# Designing an antibody against an archaeal DNA repair methyltransferase

An arginine near the end of the target chain sits at the heart of this site, ringed by acidic and aromatic antibody side chains. The target is an archaeal methylated-DNA--protein-cysteine methyltransferase, possibly just one domain of it, and the binder is an antibody Fv. Every structure and outcome here is a computed prediction rather than a laboratory measurement.

Target sequence: MISLKEKINSSLKSLPKGKLTTYKSLAKKFDSHPRAVARILATNRDKSVPCYKVIRSDGKLGGYNKLLGKSKEQLIKEDRTS

Starting heavy and light chains: VH: EVQLQESGAELMKPGASVKISCKATGYILSVNFMEWIKQRPGHSLEWIGEILAIINLIYYNEKVKGKVTFTADASSNTAYMQLSSLTSEDSAVYYCARDEDGFDYWGQGTTLTVSS VL: DIELTQSPATLSVTPGDSVSLSCRASQSVDNRLHWYQQKSHESPRLLIKYATTLESGIPSRFSGSGSGTDFTLSINSVETEDFGVYFCQQGQRLPYTFGGGTKLDIK

Folding the sequences together gives this model.
């Protein structure tokens, strides 16, 4: 059985360049809850999973664990212009 | 249902400024890139730029730098494009559009006419 | 800037004909090529995203192909509602750019 973490990680890796998604959208896609998604992303240690692309559906940015040593905003910018 | 509603047609004199609005319903505007596109009669579409309001990330086409300013208001879920120092070259239809795997929703267009 | 060249500029056909519209990019845009339809006095409508993916609600007679620099929009058995102007747009690199359009006219 593929874990929720593996499903989320695979989904984020497949996001097109410059695209964002939301905790709510991911939770709905995998029949989970936004809080569970947020906990998985907060504890992520895999630098290849673009956790910075996940924002809140209410228009707030949400947290980021700084895994890549840059702010969430800076990573979103760099992804859009790469 | 997602909808983008633009402000009405404008008739302006050269040298004036105008602010076109784009009100979103059906989603939170600040979480997607909003695109602005110009179309002069009989011409193709020209990308003006985009804004990601949640972090105020703005990109302008170099061709319009200094002419165009993007803003957004979260409380009204509305994006704005201001055009300054209007000339006849600014006469066009202006669209706002949401970028979600292509420009999936467009405003109805705002016709701007600049005449002496 | 990435230039998109569409051909032909105008294509006159009878309903029931099948057609192909070309879009060529001045440098690779991978699959970040989208197609739009614009009918007279209307806003553009997204038809095909990422070169080949049909947008929800678009009839299956529309299809897209290509990658890199050479792209095709195909319409199998054109219907009267399909007449209008078709634009390609690249989303690979800012500034985003559109092709000059192909007008699909009734013969």
């Amino acid at each position: 059985m593929i874990s929720l973490k593996e499903k989320i990680n695979s989904s984020l890796k497949s996001l097109p360049k410059g695209k964002l998604t939301t905790y709510k959208s991911l939770a709905k896609k995998f029949d989970s809850h936004p809080r569970a998604v947020a906990r998985i992303l907060a504890t992520n240690r895999d630098k290849s999973v673009p956790c910075y692309k996940v924002i809140r559906s209410d228009g707030k940015l949400g947290g980021y664990n700084k895994l890549l040593g840059k702010s969430k905003e800076q990573l979103i910018k760099e992804d859009r212009t790469s | 249902e997602v909808q983008l509603q633009e402000s009405g047609a404008e008739l302006m004199k050269p040298g004036a400024s105008v602010k076109i609005s784009c009100k979103a319903t059906g989603y939170i505007l600040s979480v997607n890139f909003m695109e602005w596109i110009k179309q002069r009669p009989g011409h193709s579409l020209e990308w003006i730029g985009e804004i990601l309001a949640i972090i105020n990330l703005i990109y302008y086409n170099e061709k319009v730098k200094g002419k165009v300013t993007f803003t957004a208001d979260a409380s009204s879920n509305t994006a704005y494009m201001q055009l300054s120092s209007l000339t006849s070259e600014d006469s066009a239809v202006y669209y706002c559009a949401r970028d979600e795997d292509g420009f999936d929703y467009w405003g109805q267009g705002t016709t701007l006419t600049v005449s002496s | 800037d990435i230039e998109l060249t569409q051909s032909p500029a105008t294509l006159s056909v009878t309903p029931g004909d099948s057609v192909s519209l070309s879009c060529r990019a001045s440098q690779s845009v991978d699959n970040r090529l989208h197609w739009y339809q614009q009918k007279s006095h209307e806003s553009p409508r997204l038809l095909i995203k990422y070169a080949t993916t049909l947008e929800s609600g678009i009839p299956s007679r529309f299809s897209g192909s290509g990658s890199g620099t050479d792209f095709t929009l195909s319409i199998n058995s054109v219907e009267t509602e399909d007449f209008g102007v078709y634009f390609c747009q690249q989303g690979q690199r800012l500034p985003y750019t559109f092709g000059g359009g192909t007008k699909l006219d009734i013969k």

Numbering runs sequentially along each chain. Antibody residues are marked heavy or light, and each design is compared with the parent, the best design up to that point.

At the start, target R80 forms salt bridges with heavy E35, E50 and D99. Heavy CDR-H2 covers a hydrophobic patch that includes target L20, L61 and I76, while CDR-H3 and the light chain meet the target loop running from P16 to K19.

## Around target L20, R80 and P16

Would heavy L52D + I55L likely compromise the antibody's hold on the target?

Result: Yes, the predicted hold is far weaker, and the parent stays.

In the parent, heavy L52 rests on target L20, and heavy I55 on target L61, E73 and I76. The variant has no reliable pose. Placing a charged aspartate against a leucine is the likelier problem, but the two replacements cannot be judged separately.

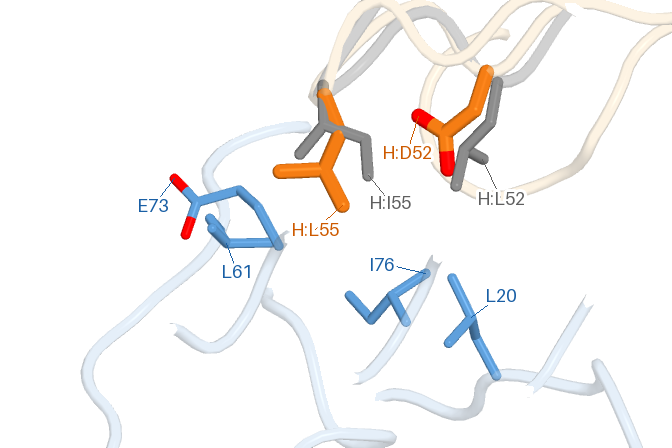
Heavy L52D + I55L laid onto the parent's pose beside target L20, L61, E73 and I76, with old side chains gray, new ones orange and target residues blue. Dashes in these pictures mark polar contacts in a single prediction; some don't hold up in repeat predictions, and the text doesn't count them.

If heavy E50P were adopted, would it be worth keeping?

Result: No, predicted binding declines.

Heavy E50 in CDR-H2 forms a salt bridge with target R80, which proline only grazes. Heavy V31, F33 and L57 pick up packing contacts, but light Q92 loses its backbone hydrogen bond to target K17. Extra packing apparently cannot repay the lost polar interactions.

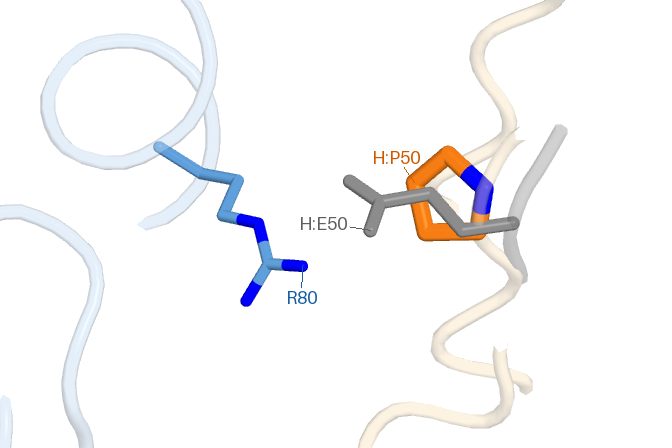
Heavy E50P beside target R80.

Does the heavy F33W variant bind less or more avidly than the parent?

Result: Far less avidly, according to the prediction.

Heavy F33 in CDR-H1 lies against target R80. With tryptophan, no dependable pose emerges, perhaps because the larger ring does not fit beside the arginine.

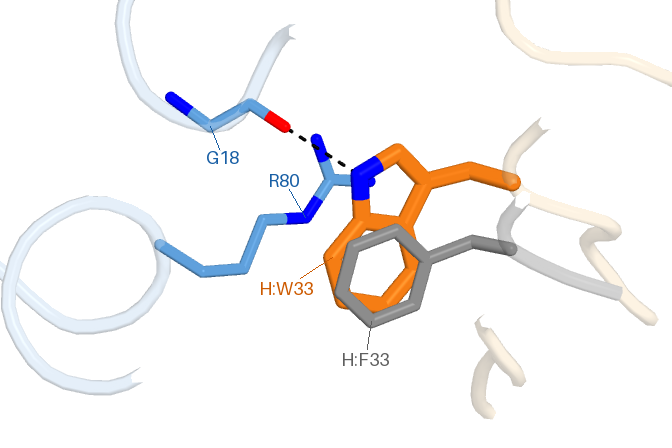
Heavy F33W with target G18 and R80.

With light Y50A, is binding tightened or loosened?

Result: Loosened, by the look of the model.

Light Y50 in CDR-L2 lies against target P16, a common pairing of aromatic ring and proline. Alanine keeps no lasting contact. Heavy D101 now touches P16 but gives up its salt bridge to target K19, and heavy V31 gains target G59. The tyrosine may therefore support its neighbours as well as covering the proline.

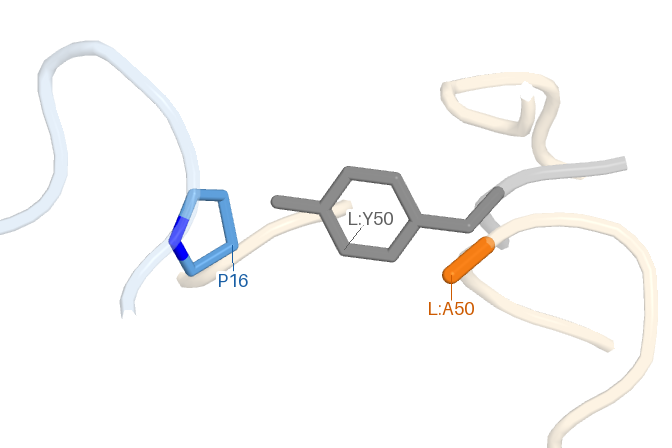
Light Y50A beside target P16.

Should we expect heavy F33L to boost binding?

Result: No, expect a steep decline.

Leucine replaces the ring that meets target R80, and the model finds no convincing pose. Since tryptophan also fares badly, the position seems to need both a flat aromatic face and the size of phenylalanine.

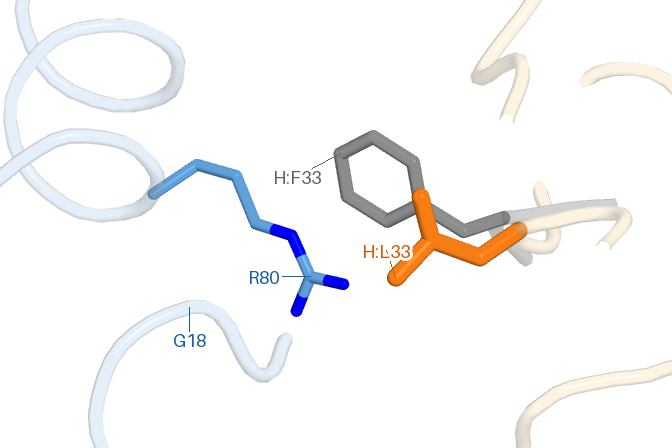
Heavy F33L with target G18 and R80.

Does heavy D99E favour binding or disfavour it?

Result: The prediction disfavours it.

Heavy D99 in CDR-H3 forms a salt bridge with target R80. Glutamate has the same charge but makes no stable contact with the target. Its extra methylene probably puts the carboxylate out of position, so length matters alongside charge.

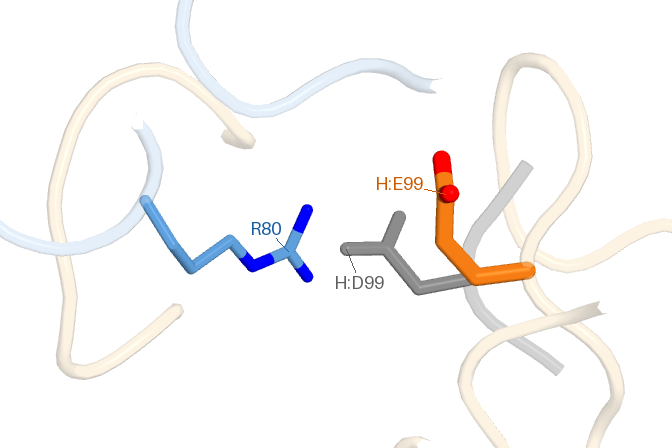
Heavy D99E beside target R80.

## The P16–K19 loop and the edge of the R80 site

Would light R32Q likely compromise the hold on the target?

Result: Unlikely; the predicted hold tightens, and this design becomes the parent.

Light R32 in CDR-L1 lies along target K17 and hydrogen-bonds to its backbone. Glutamine gives up both contacts and only brushes target P16, so contacts alone do not explain the gain. One plausible reason is the removal of a positive charge beside a lysine-bearing loop.

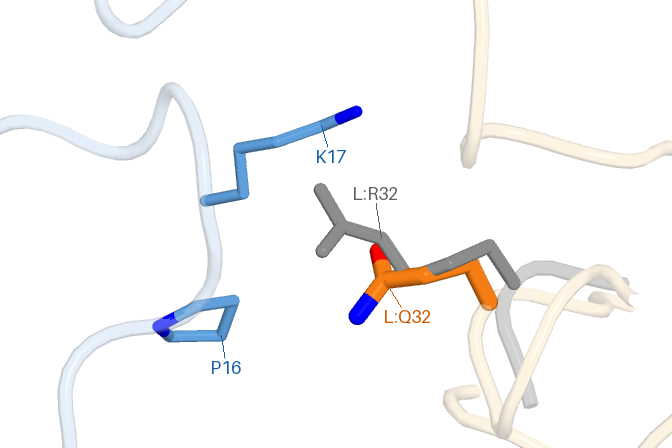
Light R32Q with target P16 and K17.

If light Y50F + R93Y were adopted, would the pair be worth keeping?

Result: No, computed binding falls sharply.

In the parent, light Y50 covers target P16, while light R93 in CDR-L3 has no consistent target contact. The variant cannot be placed with confidence. Either the missing hydroxyl or the new ring could be responsible, and the contacts do not say which.

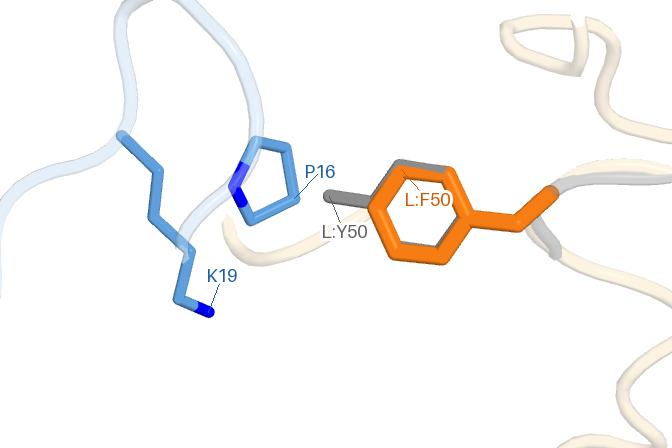
Light Y50F laid onto the parent's pose with target P16 and K19.

Does the heavy E50Y + D101W variant bind less or more avidly than the parent?

Result: Less avidly, in the model.

Heavy Y50 packs against target R80, and heavy W101 in CDR-H3 against target P16 and K19, but the salt bridges to R80 and K19 from these positions are gone. Heavy V31 and light L94 and Y96 also gain packing. As with heavy E50P, added contact does not seem to make up for lost charge pairing, though neither replacement can be blamed alone.

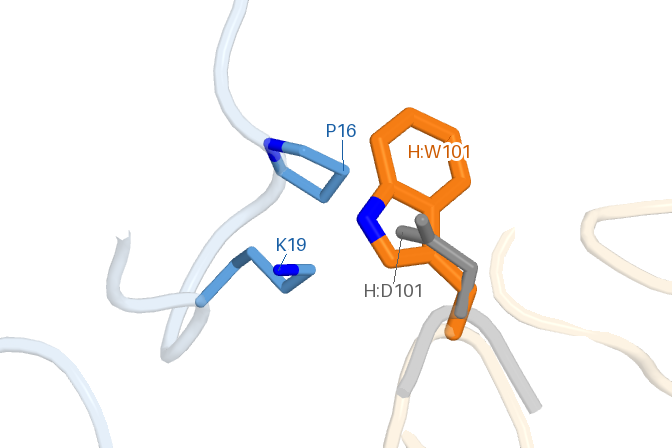
Heavy D101W with target P16 and K19.

With light Q92D, is binding tightened or loosened?

Result: Tightened, the prediction suggests, and this design is the new parent.

Light Q92 in CDR-L3 hydrogen-bonds through its backbone to target K17. Aspartate keeps that bond and adds a salt bridge to the same lysine. The gain probably comes from pairing a charge without disturbing an existing contact.

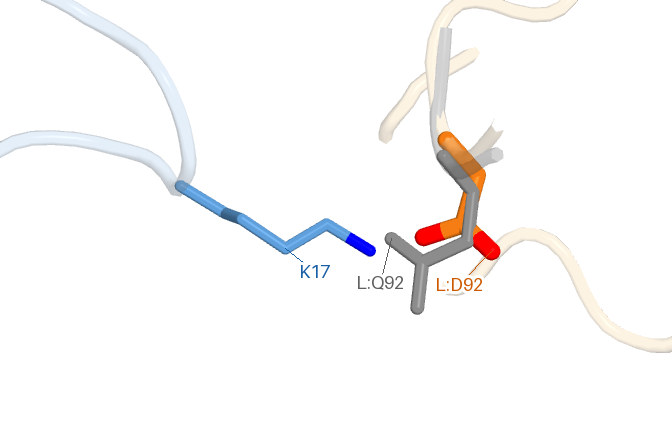
Light Q92D beside target K17.

Should we expect heavy Y59T + light Q32Y to boost binding?

Result: Yes, a boost is predicted, and both replacements carry forward.

Heavy Y59 in CDR-H2 rests on target T81, which threonine scarcely reaches. Light Y32, however, packs against target P16 and K17 and restores the hydrogen bond to the K17 backbone. It offers contacts like those of the original arginine without the positive charge. That makes it the likelier source of the gain, although neither replacement is tested alone.

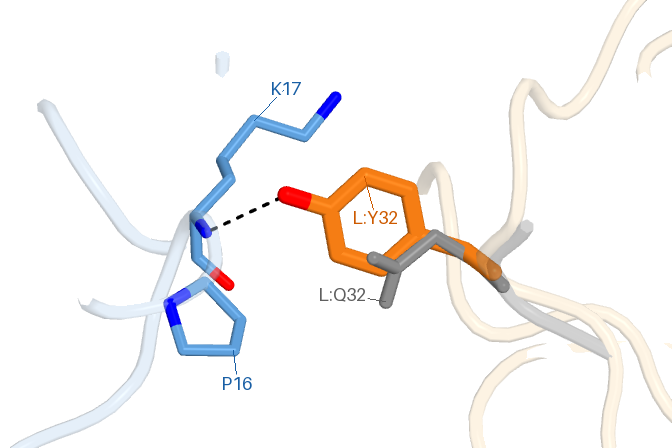
Light Q32Y with target P16 and K17.

## The hydrophobic patch and the rim

Does heavy I55R favour binding or disfavour it?

Result: The model strongly disfavours it.

Heavy I55 fits against target L61, E73 and I76. Arginine still touches L61 and E73, but loses I76 and forms no salt bridge with the glutamate. Heavy L57 shifts from target K77 to E73 and I76, and heavy V31 gains target S57. A long, charged side chain seems ill suited to this largely nonpolar spot, despite the nearby acid.

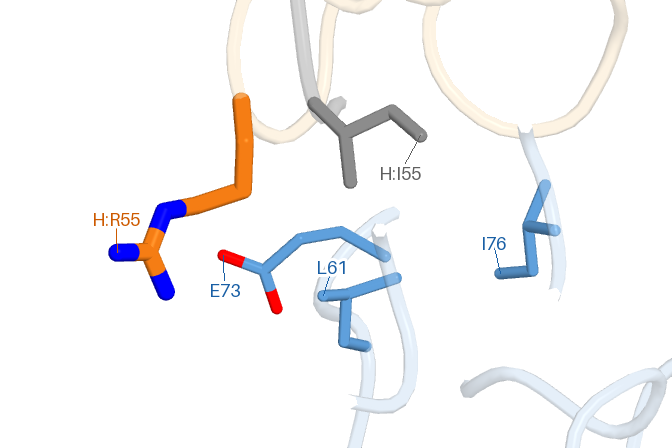
Heavy I55R with target L61, E73 and I76.

Would heavy L52V likely compromise the hold on the target?

Result: Yes, the predicted hold suffers badly.

Heavy L52 reaches target L20, and with valine no trustworthy pose remains. Valine is hydrophobic too, but shorter and branched nearer the backbone, so leucine's reach and shape probably matter.

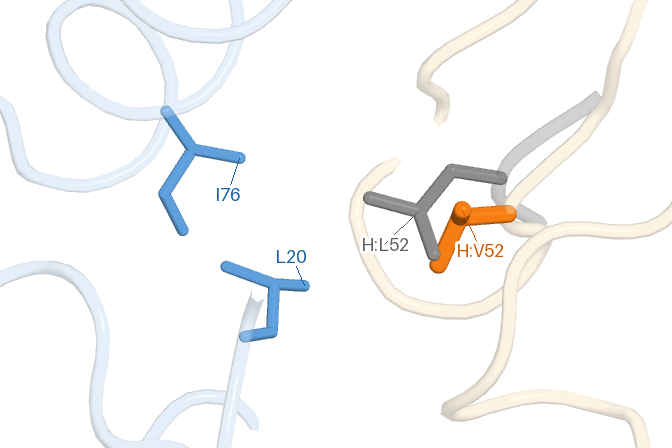
Heavy L52V with target L20 and I76.

If light L94Y were adopted, would it be worth keeping?

Result: No, modelled binding declines.

Light L94 in CDR-L3 only skims target R80 and T81, whereas tyrosine packs against T81. The contacts do not explain the decline, but they show that a fuller contact need not make a better design.

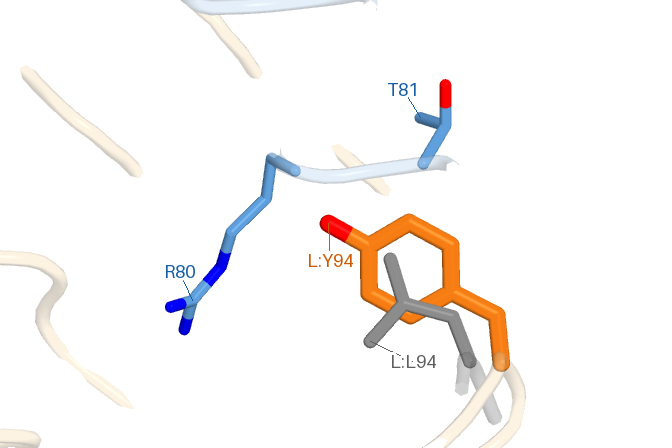
Light L94Y with target R80 and T81.

Does the heavy L57A + D101P variant bind less or more avidly than the parent?

Result: Far less avidly, by prediction.

In the parent, heavy L57 leans on target K77, and heavy D101 packs and forms a salt bridge with target K19. The variant has no credible pose. Lost packing, lost charge and a proline constraining CDR-H3 could each contribute.

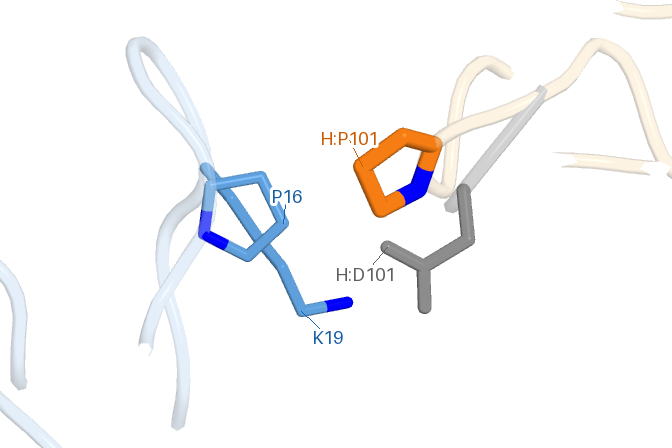
Heavy D101P laid onto the parent's pose with target P16 and K19.

## What this target wants

The best design carries heavy Y59T and light R32Y + Q92D. It is predicted to bind far better than the start, with a confidently modelled interface.

Final heavy and light chains: VH: EVQLQESGAELMKPGASVKISCKATGYILSVNFMEWIKQRPGHSLEWIGEILAIINLITYNEKVKGKVTFTADASSNTAYMQLSSLTSEDSAVYYCARDEDGFDYWGQGTTLTVSS VL: DIELTQSPATLSVTPGDSVSLSCRASQSVDNYLHWYQQKSHESPRLLIKYATTLESGIPSRFSGSGSGTDFTLSINSVETEDFGVYFCQQGDRLPYTFGGGTKLDIK

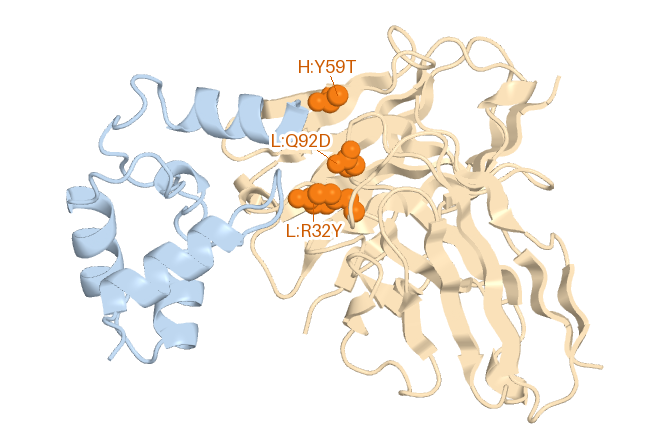
The final complex, with the target pale blue, the antibody pale orange and the side chains that differ from the start shown as orange spheres.

Around target R80, the predictions favour keeping glutamate at heavy 50, the shorter aspartate at heavy 99 and phenylalanine at heavy 33. Heavy E35 and light Y96 complete this group, though neither is varied here.

On the hydrophobic patch, they favour leucine at heavy 52 against target L20, and isoleucine at heavy 55 against target L61 and I76. Heavy I54 and L57 supply neighbouring packing.

Along the P16–K19 loop, they favour acids facing the lysines: light D92 for target K17, and the retained heavy E100 and D101 for target K19. Tyrosines at light 32 and 50 cover target P16.

The predictions argue against a positive charge at light 32, charged side chains on the hydrophobic patch, and trading salt bridges for bulk. Even conservative replacements at heavy 33, 52 and 99 weaken modelled binding, while the gains come in designs that alter the light chain beside target K17.